The target was pyridoxamine 5'-phosphate oxidase from Streptosporangiaceae: MNDGGPMGTLLAWRAEAERAGDPQAGLMALCTTGPAGEPDARTVSVKLLPGGRIGFVTDRRSRKAHDIAARPRVAVLFTWMTLRRQVTVRGEAVPMDAALAEPVFLARTRPARLGAWASHQSAPIDGREVLDAALAEAARRWPDGTAVPVPPHWAGYVIEPMEIEFVRAGRPDRLHDRHVHRLTGDVWERQALSP

The starting binder was a nanobody (VHH): QLQLQESGPGLVKPSETLSLTCTVSGGSVDDEEYWWSWIRQPPGKGLEWIGHIFDTGLTLYNPSLKNRVTISVDTSKNQFSLKLSSVTAADTAVYYCARYDLWYQDADSRGQGTLVTVSS

The site spanned the target's N-terminal loop around D3, a helix from G8 to R19, and neighbouring strands carrying F166, R168 and H179. Numbering runs sequentially along each chain, without an antibody scheme. Every structure and binding effect described here was computed, not measured.

## Trial 1: H52R

In the binder's CDR2, H52 hydrogen-bonded to the backbone of target D3. H52R was predicted to be strongly deleterious. The variant could not be placed reliably, perhaps because arginine is too long for that close approach.

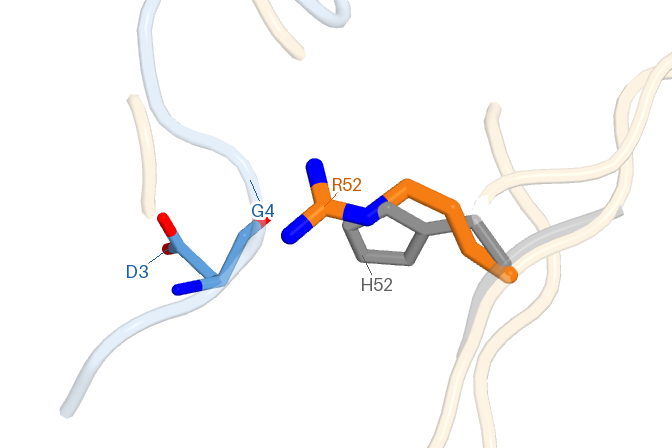
H52R overlaid on the earlier pose near target D3 and G4, with the old side chain gray, the new one orange and target residues blue. Throughout, dashed lines are the polar contacts of just the one model drawn; the text counts only contacts that most of the models share.

## Trial 2: Y100N

Y100N shortened a CDR3 residue that rested against target D3. This too was predicted to be strongly deleterious, leaving the starting design as the current lead. No dependable pose emerged; asparagine may offer too little surface to replace the ring.

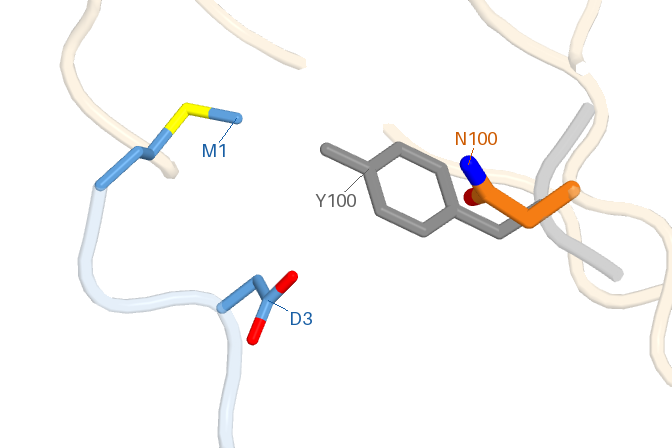
Y100N overlaid on the earlier pose, near target M1 and D3.

## Trial 3: D55Y

D55, in CDR2, formed a salt bridge with target R19. D55Y was predicted to be beneficial and became the current lead. Tyrosine lay against R19 and hydrogen-bonded to target E16. A neutral ring probably suits this oppositely charged pair better than an acid, which attracts one but repels the other.

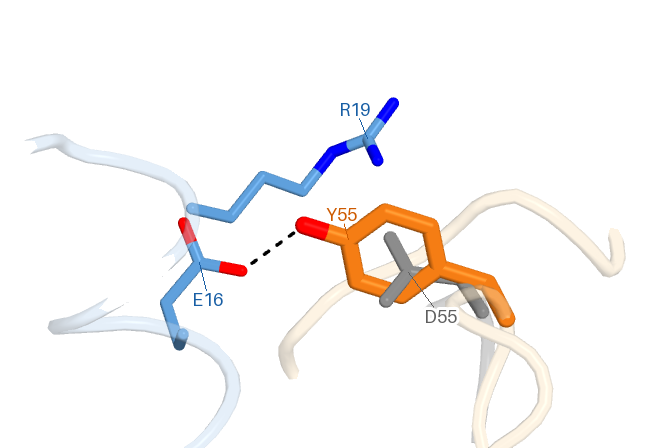
D55Y beside target E16 and R19.

## Trial 4: W35F

W35F trimmed the CDR1 aromatic covering target G8 and A12. Predicted to be strongly beneficial, it joined D55Y in the current lead. Phenylalanine touched the same residues, while binder L58 gained contact with target A12 and binder I39 with target M1. The smaller ring may have let the helix sit more snugly.

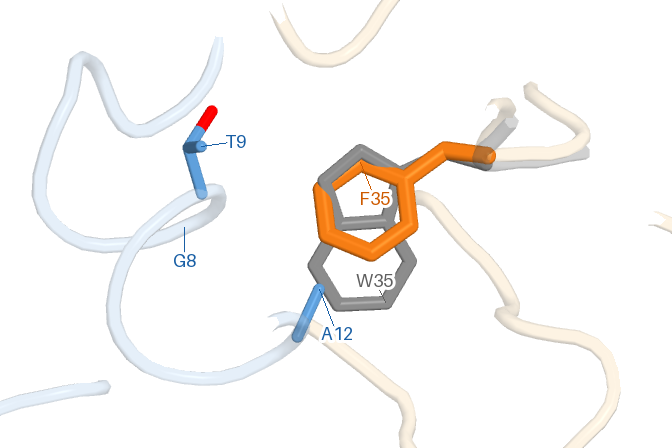
W35F beside target G8, T9 and A12.

## Trial 5: Y55W

Binder Y55 touched target E16 and R19, hydrogen-bonding to the former. The prediction for Y55W was neutral, so tyrosine stayed. Tryptophan lost the hydrogen bond and reached target A15, while binder F35 lost its helix contacts. Gains and losses may have cancelled.

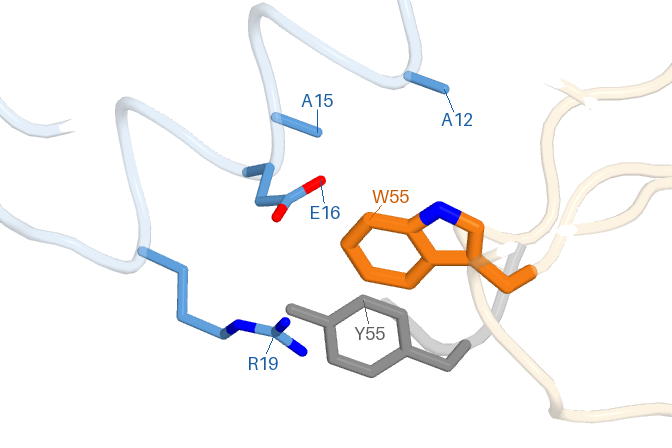
Y55W beside target A12, A15, E16 and R19.

## Trial 6: T56P

T56, in CDR2, only grazed target A15 and R19. T56P was predicted to be deleterious and was dropped. Proline still brushed R19, but neighbouring binder Y55 lost contact with target E16, suggesting that proline's constrained backbone shifted the loop.

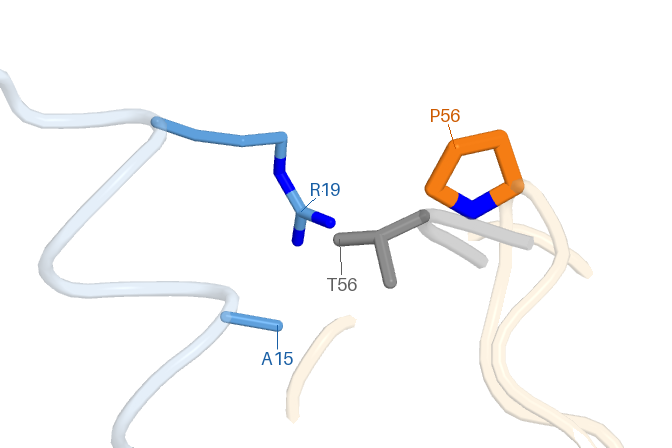
T56P beside target A15 and R19.

## Trial 7: W103F

W103F shrank the CDR3 residue nestled among target W13, F166, R168 and D177 through H179, with hydrogen bonds to H179. The predicted effect was strongly deleterious, and tryptophan remained. Phenylalanine kept most contacts but lost R178 and the side-chain hydrogen bond to H179. It probably filled this broad patch less completely.

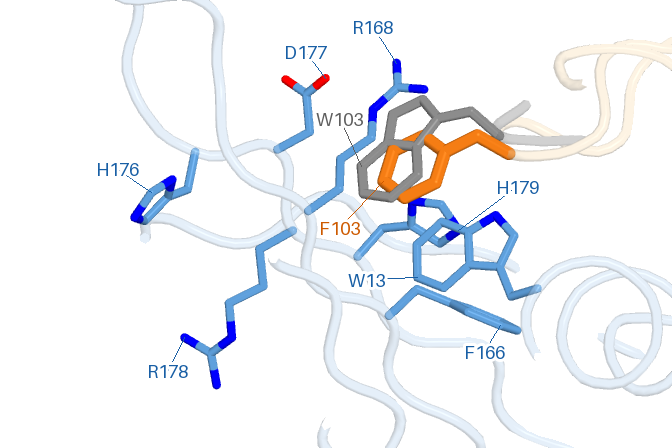
W103F among target W13, F166, R168 and H176 through H179.

## Trial 8: Y100H

In the current lead, Y100 both touched and hydrogen-bonded to target D3. Y100H was predicted to be strongly deleterious and was not kept. Its placement was uncertain, but together with Y100N it suggests that tyrosine's reach matters and a smaller polar ring is not enough.

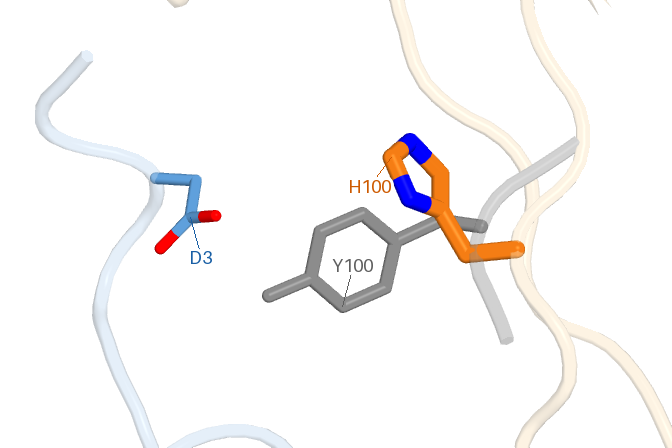
Y100H overlaid on the earlier pose, near target D3.

## Trial 9: W103E

W103E put an acid where the binder's tryptophan met target W13 and the strands. It was predicted to be deleterious, though less so than W103F, and was set aside. Glutamate left W13 and F166 and formed salt bridges with target R174 and R190, while binder E33 paired with target R168. Those charge pairs may have partly repaid the lost packing.

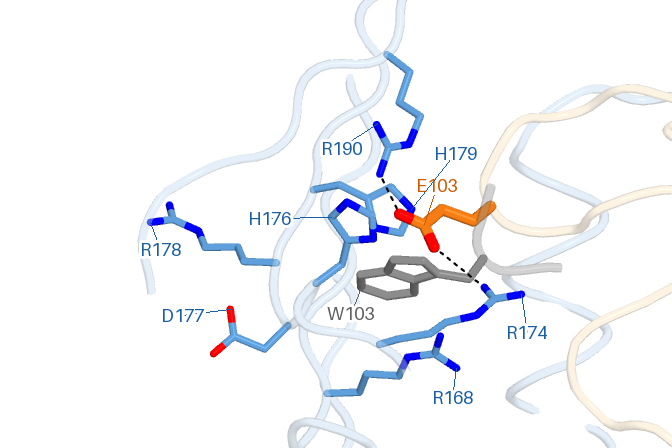
W103E among target R168, R174, H179 and R190.

## Trial 10: E32G

E32, in CDR1, lay against target E16, bringing negative charges together. E32G was predicted to be beneficial and was added to the current lead. Glycine hardly reached E16, so relief of repulsion is a likely explanation, although CDR3 contacts with target H179 and R190 also shifted.

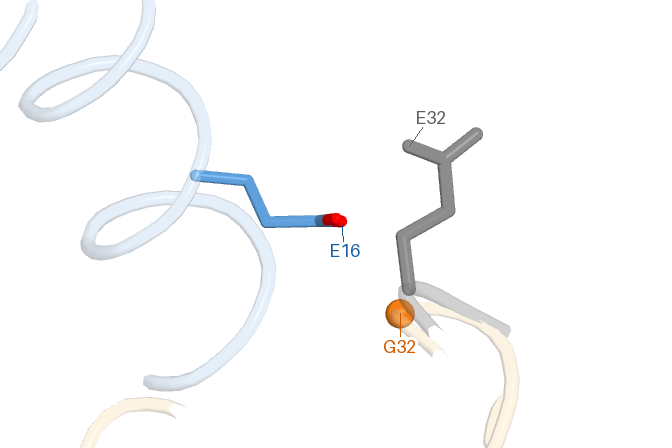
E32G beside target E16.

## Trial 11: L60S

L60S replaced a CDR2 leucine resting on target G8 with a small polar residue. The prediction was strongly deleterious, so leucine stayed. Serine made no lasting target contact, binder W49 lost target G4, and binder L102 lost target A12. Because glycine has no side chain, the binder probably has to supply the bulk here.

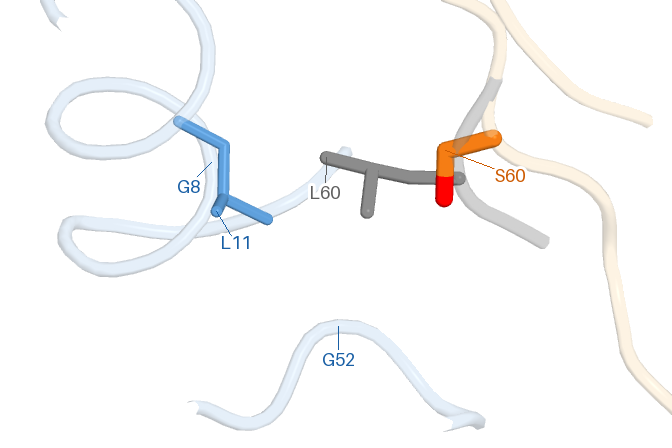
L60S near target G8, L11 and G52.

## Trial 12: W103D

Binder W103 still spanned target W13 and the strands, its backbone now hydrogen-bonded to target R190. W103D was predicted to be strongly deleterious and was discarded. There was no trustworthy pose to inspect. Aspartate may sacrifice the packing while being too short for the salt bridges glutamate made.

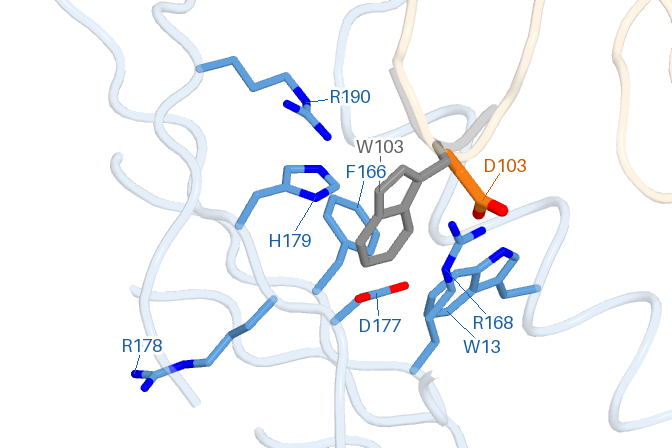
W103D overlaid on the earlier pose, among target W13, F166, R168, H179 and R190.

## Trial 13: Y55D

Y55D restored the binder's original acid in place of the ring lying on target E16 and R19. The reversal was predicted to be deleterious, and the current lead held. Aspartate sat near the like charge of E16 without regaining its R19 salt bridge, and binder F35 lost its helix contacts. Both repulsion and lost packing probably contributed.

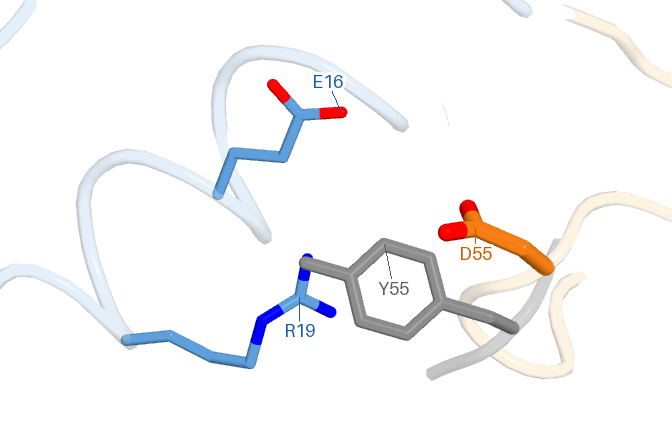
Y55D beside target E16 and R19.

## Trial 14: L60T

L60T put a branched polar residue where the binder's leucine touched target G8. Predicted to be strongly deleterious, it went no further. Like serine, threonine held no consistent target contact, and binder L102 again lost target A12. Branching apparently could not replace leucine's nonpolar reach.

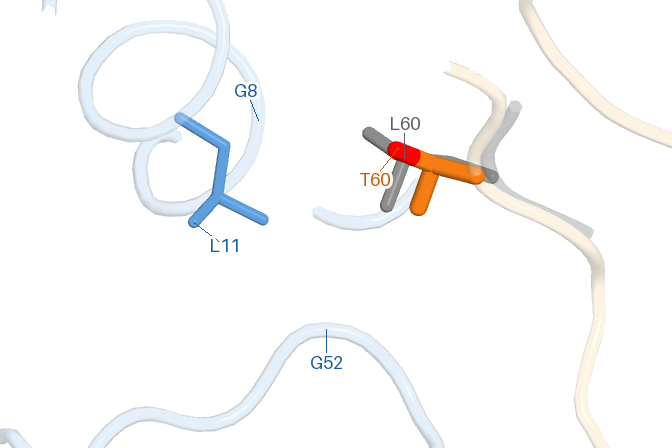
L60T near target G8, L11 and G52.

## Trial 15: Y55F

Y55F removed the hydroxyl through which binder Y55 hydrogen-bonded to target E16. The edit was predicted to be neutral, leaving the current lead unchanged. Phenylalanine still lay against target E16 and R19. As with Y55W, the ring seemed to matter more than the hydrogen bond.

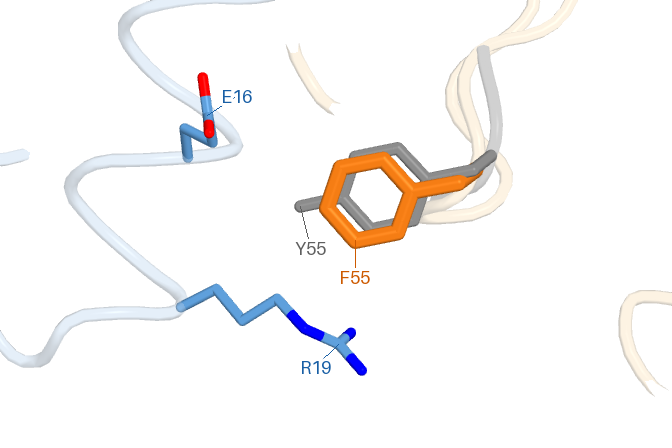
Y55F beside target E16 and R19.

## Trial 16: F54K

F54, in CDR2, covered target A12, A15 and E16. For F54K the predicted effect was strongly deleterious, and phenylalanine was retained. The complex could not be modelled with confidence. Any attraction to E16 was probably outweighed by putting a charge over the nonpolar alanines.

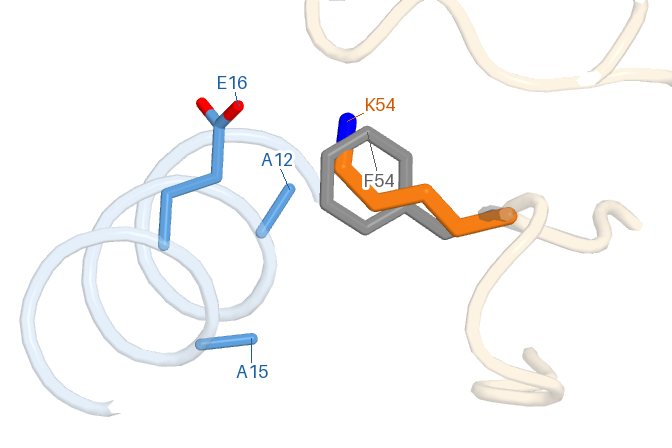
F54K overlaid on the earlier pose, near target A12, A15 and E16.

## Trial 17: L58I

L58I moved the branch point of a CDR2 side chain that pressed against target L11 and A12. It was predicted to be deleterious and was not adopted. Isoleucine only skimmed target L11 and A15, suggesting that shape matters here as well as hydrophobicity.

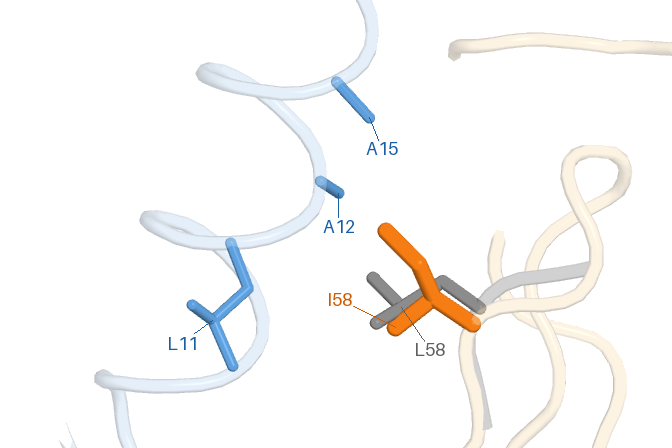
L58I beside target L11, A12 and A15.

## The final design

The best design combined D55Y, W35F and E32G. Together they were predicted to be strongly beneficial relative to the start, with a confidently modelled interface.

Its sequence was: QLQLQESGPGLVKPSETLSLTCTVSGGSVDDGEYFWSWIRQPPGKGLEWIGHIFYTGLTLYNPSLKNRVTISVDTSKNQFSLKLSSVTAADTAVYYCARYDLWYQDADSRGQGTLVTVSS

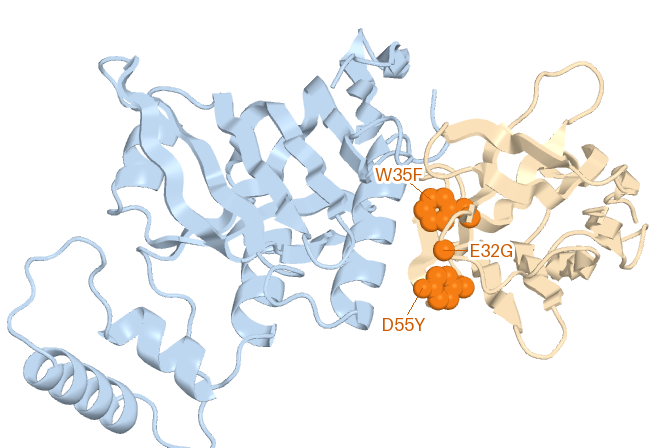
The final complex, with the target pale blue, the binder pale orange and side chains that differ from the start as orange spheres.

## What this target wants

Along the target helix, the predictions favor well-fitted, uncharged side chains: phenylalanine over tryptophan at binder position 35, phenylalanine at 54, and leucines at 58 and 60. Position 55 favors an aromatic ring against target E16 and R19, with tyrosine, phenylalanine and tryptophan about equal. Away from the helix, they favor binder H52 and Y100 at target D3, and the large ring of binder W103 against the strands. Binder W49, L102 and Q105 also contributed contacts but were never varied.

The predictions argue against acids at binder positions 32 and 55 near target E16, long positive side chains at 52 and 54, proline at 56, and smaller residues at 60, 100 and 103.